Designing an antibody against bacterial ribosomal protein bS16

The starting design is an antibody Fv modelled against bS16, a protein of the bacterial small ribosomal subunit. Residues are numbered sequentially along each chain.

Starting design: VH: EVQLVQSGAEVKKPGASVKVSCKASGYTFTNYLMHWVRQAPGQGLEWIGGIDPDSGKTIYRRKFQGRVTMTADTSTSTVYMELSSLRSEDTAVYYCARNYLLVPDYWGQGTLVTVSS VL: DVQVTQSPSSLSASVGDRVTITCRSSQSAEDGDGLSLLSWYLHKPGKAPQLLIYEVSNRASGVPDRFSGSGSGTDFTLTISSLQPEDFATYYCMQESGDLQTFGQGTKVEIK

Target: MVVIRLARGGAKKRPFFNIVAADSRNRRDGRFIERVGYYNPVASGAEKGLVVNTERLAYWEQNGAQLSPTVARLVKQAAKAAA

Folding the sequences together gives this model.
């Protein structure tokens, strides 16, 4: 089953999360199918804290992928900010 | 600048209802969740529930389910929390708090609600 | 129900002291994404709560670097490396799980 979830990325000691489509049986920070965005909780200045590729997210949702609760909250905020 | 300005203090008798308002300014009201948190005298902070001002969807802590109603008026950028069947234990300072992404980042000044016979 | 317990419930300290407050939860703060939704707040009488730390260890904007957070799973710590006069307050941790927020009972930091 495909899930849309966070996977830790970036440098050691600097939190950064990729938003990924992955097989639900894979390790959280392991292999994934596609990156559909990112969440940078420590973004500053001109850095974007949250980026979502809405076309790719829509594709996965239409094909039965489930969003983790945290991703669902983040995606809702990204859509509101873009509007 | 972001501001959350709450309605003034209320004195109520047991069994009555109270409706506290929280007016938002300095940001796009419908883009952020709003939560309500209270503190009774001598007690810690207690989360009551939250509302998405865009959809009107709410989530309440089970303890308050059936007694609390949260609503939003997008034309005035105001969230309301109504608590019914008041008891003396409901005496508290009530806060609204804006949730940016995953955390409450701005809080209202608080509204004292006193329930006494 | 998630239960969140802080330790100690109160403490007395002097300006310049290192203060450590712990927060323990009955359920892991980490969701299936590996993101721990645990935050710390400062609260003074007559004022609104102030966010200090979010997502375990990230300082909120404008928060001095004497405040730091750490921990994982069910055990979390707020550290104030050198207590200042403005730091005498009550501190709360908060865990979010299943879209529900649960605060610890608070830790009152008083002047010795």
């Amino acid at each position: 089953m495909v899930v849309i979830r966070l996977a830790r990325g970036g440098a050691k000691k600097r939190p950064f999360f990729n938003i990924v489509a992955a097989d639900s049986r894979n390790r959280r920070d392991g292999r994934f199918i596609e990156r559909v965005g990112y969440y940078n909780p420590v973004a500053s200045g001109a850095e974007k804290g949250l980026v979502v590729n809405t076309e790719r997210l829509a594709y996965w949702e239409q094909n039965g992928a489930q969003l983790s609760p945290t991703v669902a909250r983040l995606v809702k905020q990204a859509a509101k900010a873009a509007a | 600048e972001v501001q959350l300005v709450q309605s003034g203090a209320e004195v109520k008798k047991p069994g009555a209802s109270v409706k506290v308002s929280c007016k938002a300014s300095g940001y796009t009201f419908t883009n952020y969740l709003m939560h309500w948190v209270r503190q009774a005298p001598g007690q810690g902070l207690e989360w009551i529930g939250g509302i998405d001002p865009d959809s009107g969807k709410t989530i309440y802590r089970r303890k308050f389910q059936g007694r609390v109603t949260m609503t939003a008026d997008t034309s005035t950028s105001t969230v309301y929390m109504e608590l019914s069947s008041l008891r003396s234990e409901d005496t508290a300072v009530y806060y609204c708090a804006r949730n940016y992404l995953l955390v409450p980042d701005y809080w209202g000044q608080g509204t004292l609600v006193t329930v006494s016979s | 129900d998630v239960q969140v317990t802080q330790s100690p419930s109160s403490l007395s300290a002097s300006v310049g002291d290192r203060v450590t407050i712990t927060c323990r939860s009955s359920q892991s703060a980490e969701d299936g994404d590996g993101l721990s939704l645990l935050s710390w707040y400062l609260h003074k009488p007559g004022k609104a709560p102030q966010l200090l730390i979010y997502e375990v260890s990230n300082r909120a904007s404008g928060v001095p670097d004497r405040f730091s957070g750490s921990g994982s799973g069910t055990d979390f710590t707020l550290t104030i490396s050198s207590l200042q006069p403005e730091d005498f307050a009550t501190y709360y941790c908060m865990q979010e799980s299943g879209d529900l927020q649960t605060f610890g009972q608070g830790t009152k930091v008083e002047i010795k």

Heavy-chain L101 and L102, in CDR-H3, cover a patch formed by target Y39, T70, R73, L74 and Q77. CDR-L1 lies against target R5, L6 and F17, while CDR-L2 meets target Y39 and V42. Acidic antibody side chains pair with target R28, R73, K76 and K80.

All structures and binding effects here are computed, so experiments might show something different. Each variant is compared with the parent, the best design up to that point.

What does light-chain G32E do in CDR-L1?

Result: Predicted affinity is higher, and this variant becomes the parent. Glycine only grazes target R28, whereas glutamate rests against target P69, which may help by adding contact surface. The heavy chain also gains contacts with target K76 and Q77.

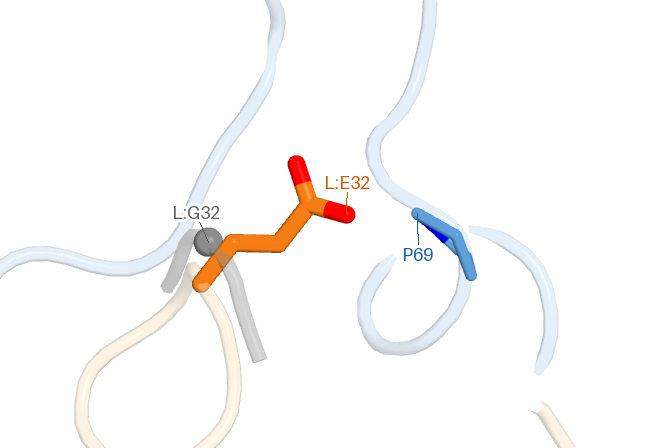
Light-chain G32E beside target P69, with the old side chain gray, the new one orange and target residues blue. Each close-up shows one of several predicted models, with close polar atoms joined by dashes; a bond that most other predictions lack is treated as absent in the text.

How does heavy-chain L101T fare in CDR-H3?

Result: It ranks lower, so leucine stays. Threonine keeps the backbone hydrogen bond to target Q77 but loses leucine's packing against target L74 and Q77. A new contact between heavy-chain L33 and target R73 apparently does not compensate.

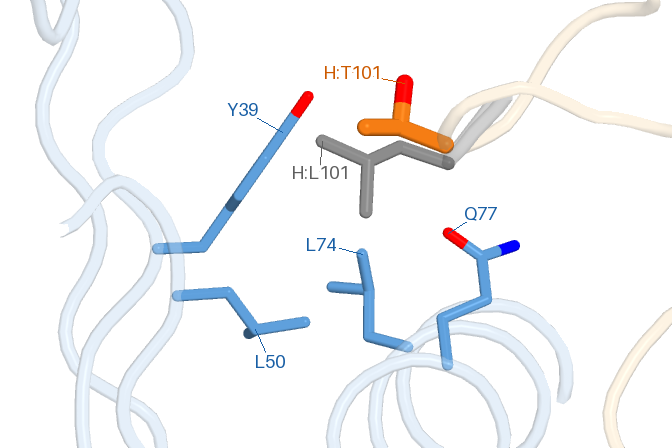
Heavy-chain L101T with target Y39, L74 and Q77.

What follows from light-chain D33N in CDR-L1?

Result: The variant is a far poorer predicted binder and is dropped. The parent's aspartate hydrogen-bonds to target S68 and the backbone of target L6. With asparagine, the antibody cannot be placed reliably. The two side chains are similar in size, which suggests that the charged carboxylate matters.

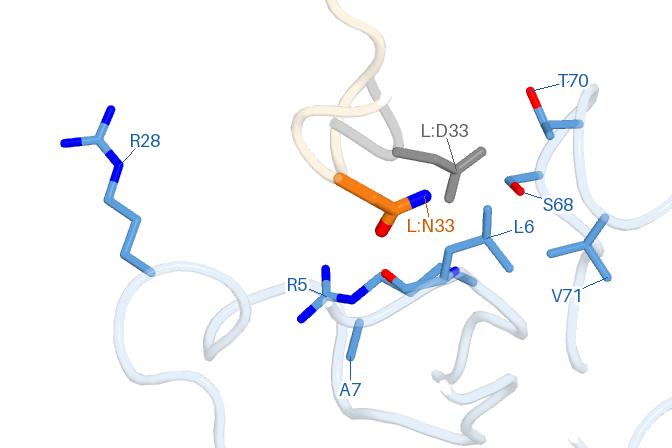
Light-chain D33N with target R5, L6 and S68.

What about light-chain D33W at the same position?

Result: This also falls far behind in the prediction, and aspartate stays. No dependable binding arrangement emerges. A bulky indole presumably cannot replace a small hydrogen-bond acceptor so close to the target's backbone.

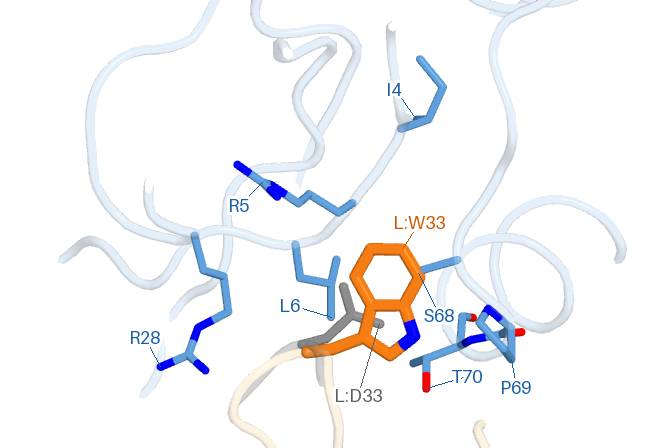
Light-chain D33W laid onto the parent's pose, near target R5, L6 and S68.

How does heavy-chain L102F compare in CDR-H3?

Result: The edit is predicted to improve binding and is carried forward. The parent's leucine touches target Y39, T70 and L74. Phenylalanine keeps these and reaches target R73, probably filling the patch more fully. Several heavy-chain polar contacts also shift from target K76 toward K80.

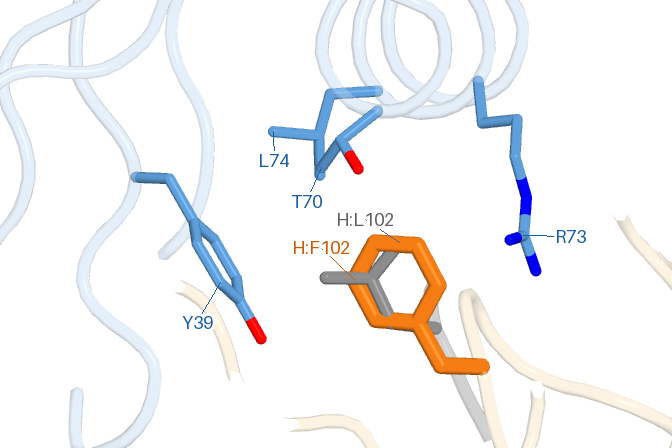
Heavy-chain L102F with target Y39, T70, R73 and L74.

What is the effect of light-chain E96D in CDR-L3?

Result: It ranks higher and joins the parent. Both acids form a salt bridge with target R73, so the contacts do not explain the gain. Possibly the shorter side chain gives up less freedom in forming that bridge.

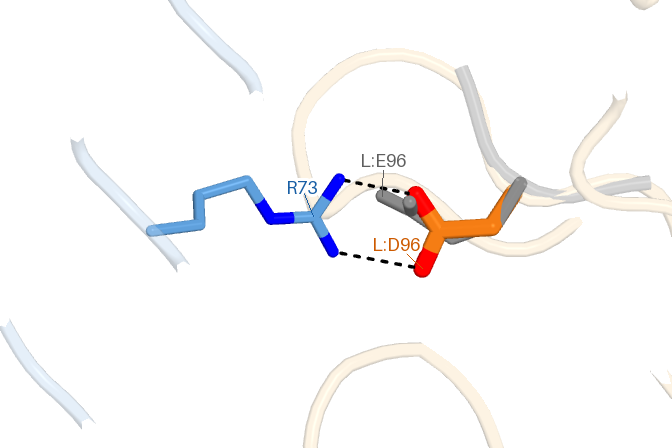
Light-chain E96D beside target R73.

Where does heavy-chain L101Q rank?

Result: Predicted affinity is lower, and the parent stands. Glutamine trades leucine's packing against target Y39, L74 and Q77 for a hydrogen bond to that tyrosine. Light-chain Y54 also loses its packing with target P41. Nonpolar contact seems worth more here than the added bond.

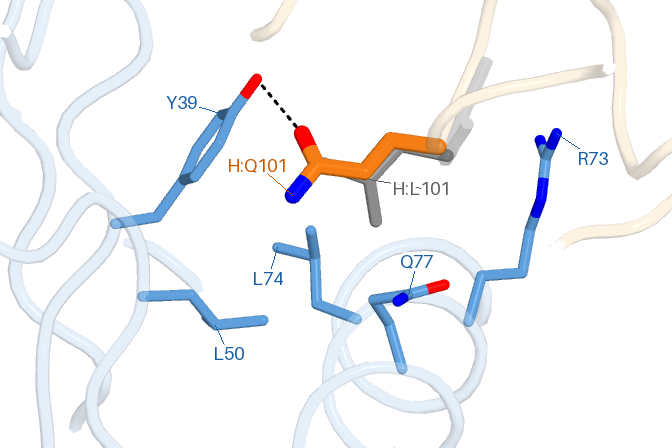
Heavy-chain L101Q with target Y39, L74 and Q77.

What happens with light-chain D31E + D99K?

Result: The pair comes out behind in the prediction and is set aside. The longer acid at light-chain 31 loses the hydrogen bond to target T70. Lysine in CDR-L3 gives up a salt bridge to target R73 and brings a like charge near it. Either edit could be responsible, and a new bridge from light-chain E30 to target R8 does not rescue the variant.

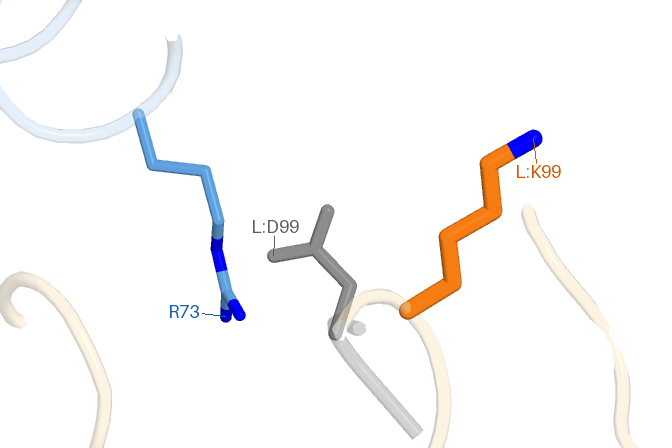
Light-chain D99K beside target R73.

How does heavy-chain L33D + light-chain D99G fare?

Result: This is a better predicted binder, and both edits are kept. In CDR-H1, a leucine without a lasting target contact becomes an aspartate paired with target K76. The glycine gives up packing and a salt bridge with target R73, and heavy-chain D54 loses its bridge to target K80. The new charge pair may outweigh these losses, but neither edit is tested alone.

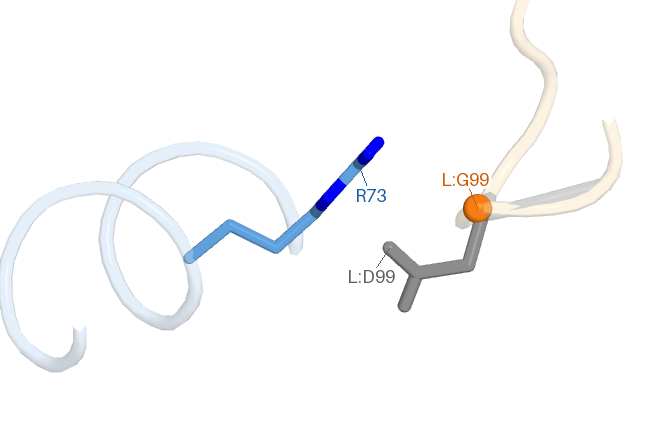
Light-chain D99G beside target R73.

What does light-chain G98N do in CDR-L3?

Result: Predicted binding is about the same, so glycine stays. Glycine only brushes target R73, and asparagine makes similarly faint contact with target P69 and R73.

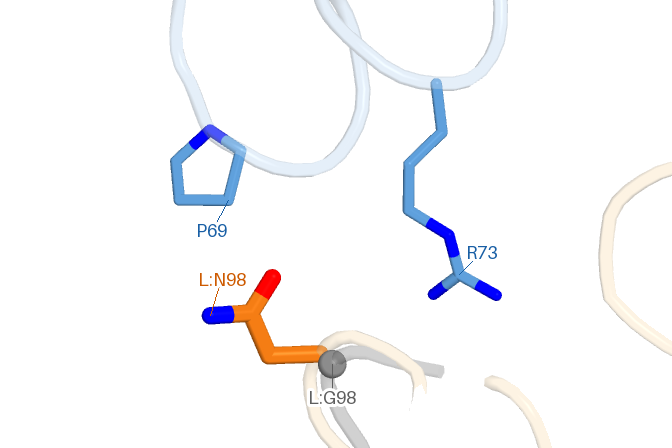
Light-chain G98N with target P69 and R73.

What follows from heavy-chain N99D + light-chain G99D?

Result: Predicted affinity is far lower, and neither edit is kept. The light-chain aspartate restores the bridge to target R73, while heavy-chain 99 has no stable target contact in either form. However, heavy-chain L101 loses its packing with target L74, and heavy-chain F102 with target Y39. Added charge may disturb CDR-H3, though the two edits' effects cannot be separated.

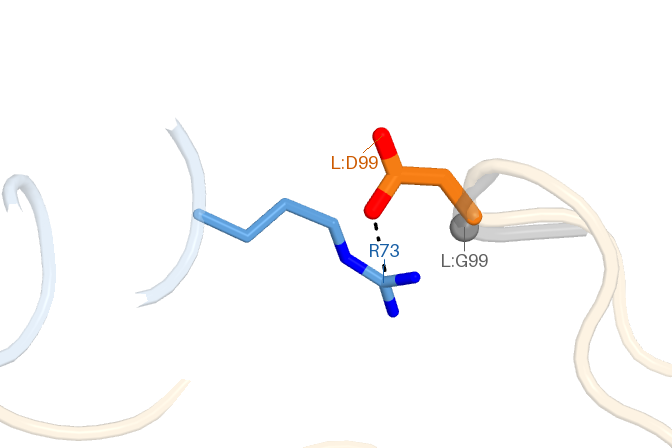
Light-chain G99D beside target R73.

How does heavy-chain L101E + light-chain D31N compare?

Result: It ranks far lower, leaving the parent unchanged. Glutamate still lies against target Y39 and L74 and adds hydrogen bonds, and asparagine keeps the bond to target T70, so the contacts offer little explanation. Burying a charge in a nonpolar patch could be costly, as could removing an acid facing this basic target.

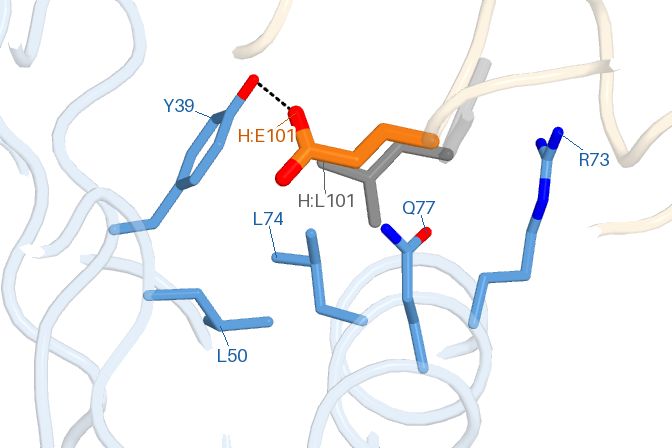
Heavy-chain L101E with target Y39, L74 and Q77.

What is the effect of heavy-chain D33K + F102Y?

Result: The pair is predicted to impair binding severely and is dropped. The complex is too uncertain for its contacts to be read. Lysine may repel target K76, the aspartate's former partner, and tyrosine's hydroxyl may fit poorly where phenylalanine meets target Y39 and L74. Either or both could matter.

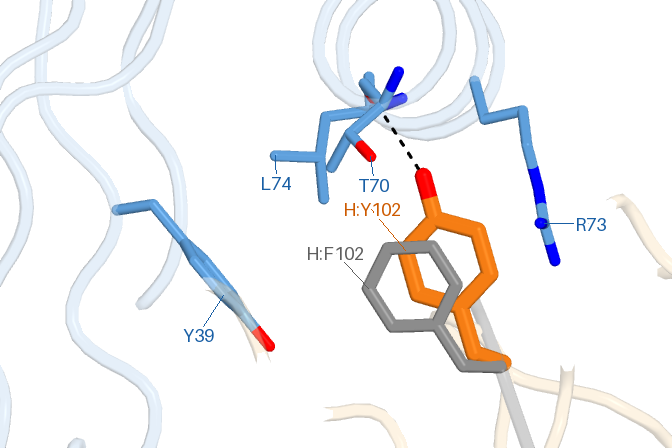
Heavy-chain F102Y with target Y39, T70, R73 and L74.

What happens with heavy-chain L101N?

Result: It is a poorer predicted binder, so leucine remains. Asparagine only skims target Y39, L74 and Q77, where leucine sits snugly. Similar size seems insufficient when the side chain is polar.

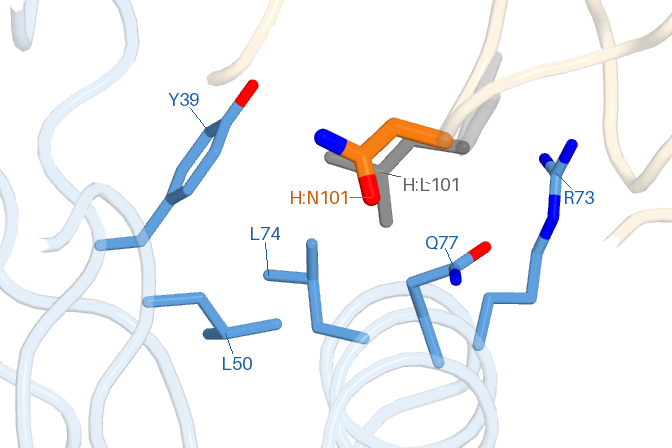
Heavy-chain L101N with target Y39, L74 and Q77.

Where does heavy-chain D33S + light-chain G99D rank?

Result: The variant ranks lower and is not kept. Serine loses the salt bridge to target K76, while the light-chain aspartate regains one to target R73. This suggests that the first bridge is the more useful, although a preference for glycine at light-chain 99 would also fit.

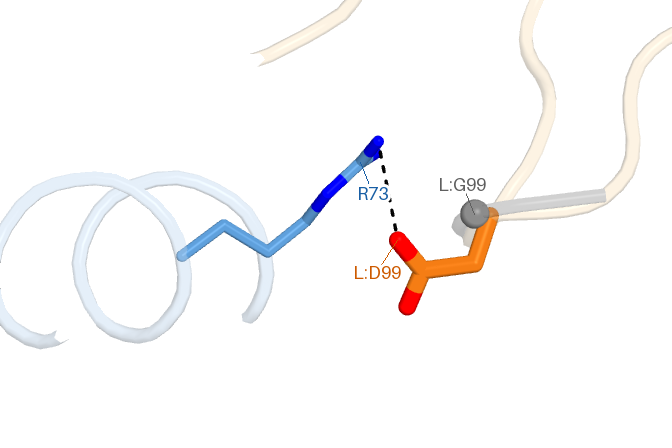
Light-chain G99D next to target R73.

How does light-chain L35I fare in CDR-L1?

Result: It comes out about level in the prediction, and leucine stays. Leucine rests on target F17, and isoleucine also reaches target L6 and Y39. The wider contact brings no evident benefit.

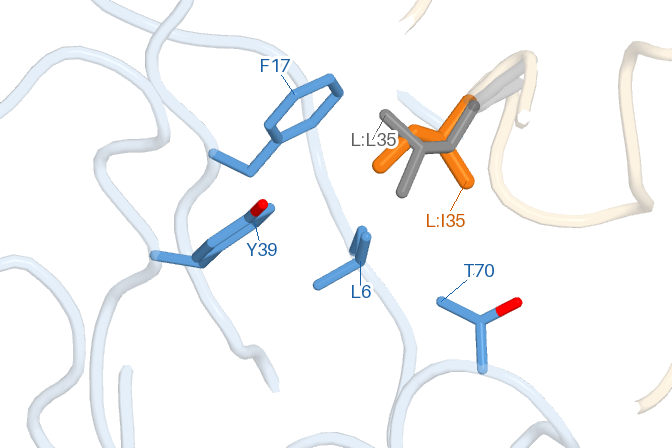
Light-chain L35I with target L6, F17 and Y39.

What does heavy-chain F102A do?

Result: Predicted affinity falls sharply, so phenylalanine is retained. The ring's packing against target Y39, T70, R73 and L74 shrinks to a faint touch on the arginine, and heavy-chain L101 loses its packing with target Q77. Alanine probably leaves a gap at the centre of the interface.

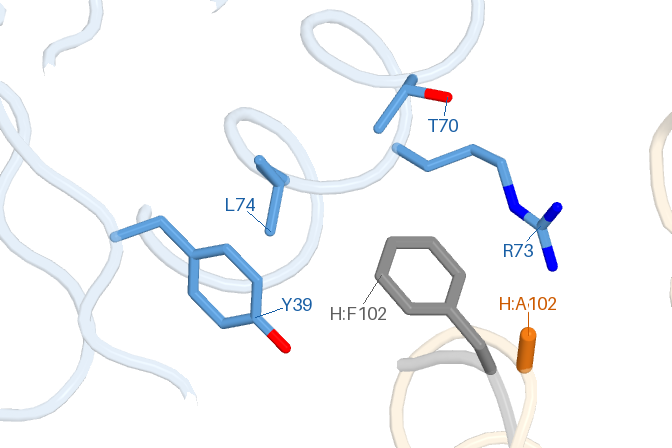
Heavy-chain F102A with target Y39, T70, R73 and L74.

What about heavy-chain Y100F in CDR-H3?

Result: The ranking is essentially unchanged, and tyrosine stays. Both rings lie against target Q77, so the hydroxyl appears to contribute little.

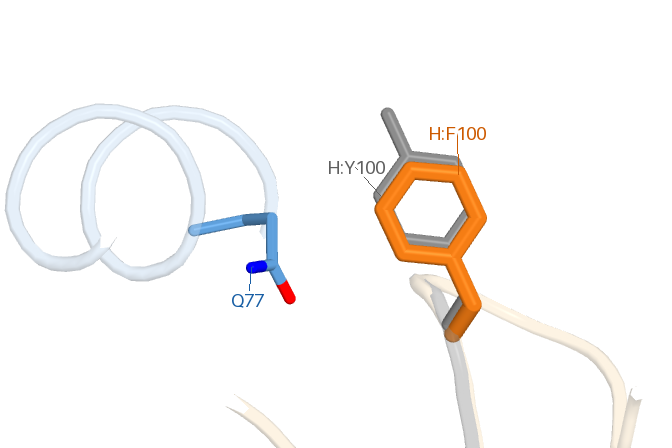
Heavy-chain Y100F beside target Q77.

The best design overall carries heavy-chain L33D + L102F and light-chain G32E + E96D + D99G. It is a far better predicted binder than the start, with a confidently modelled interface.

Final design: VH: EVQLVQSGAEVKKPGASVKVSCKASGYTFTNYDMHWVRQAPGQGLEWIGGIDPDSGKTIYRRKFQGRVTMTADTSTSTVYMELSSLRSEDTAVYYCARNYLFVPDYWGQGTLVTVSS VL: DVQVTQSPSSLSASVGDRVTITCRSSQSAEDEDGLSLLSWYLHKPGKAPQLLIYEVSNRASGVPDRFSGSGSGTDFTLTISSLQPEDFATYYCMQDSGGLQTFGQGTKVEIK

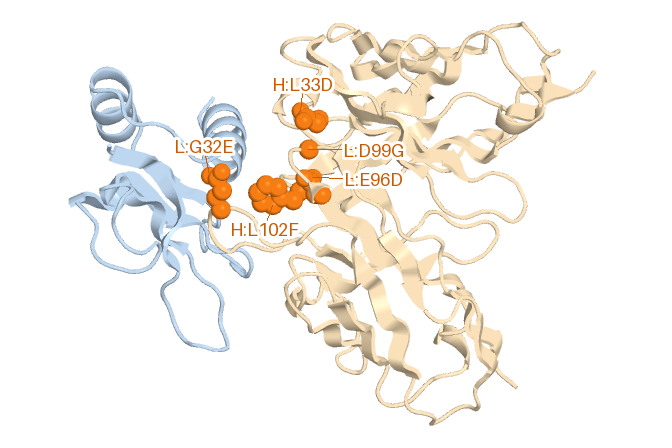
The final complex, with the target pale blue, the antibody pale orange and side chains that differ from the start as orange spheres.

Against bS16, the predictions favor a nonpolar centre surrounded by acids. The centre wants leucine at heavy-chain 101 and phenylalanine at heavy-chain 102, covering target Y39 and the helix face from T70 to Q77. In CDR-L1, they favor light-chain D33, bonded to target S68 and the L6 backbone, and light-chain E32 against target P69. Aspartate is preferred to glutamate at light-chain 96, opposite target R73.

Support for heavy-chain D33 facing target K76, light-chain D31 facing target T70, and light-chain G99 comes only from paired edits. Heavy-chain 100 and light-chain 35 and 98 tolerate the substitutions tried.

The predictions argue against polar side chains at heavy-chain 101, a small one at heavy-chain 102, and losing the carboxylate at light-chain 33. They also suggest caution with lysines opposite the target's basic residues, and with extra acids in or beside CDR-H3.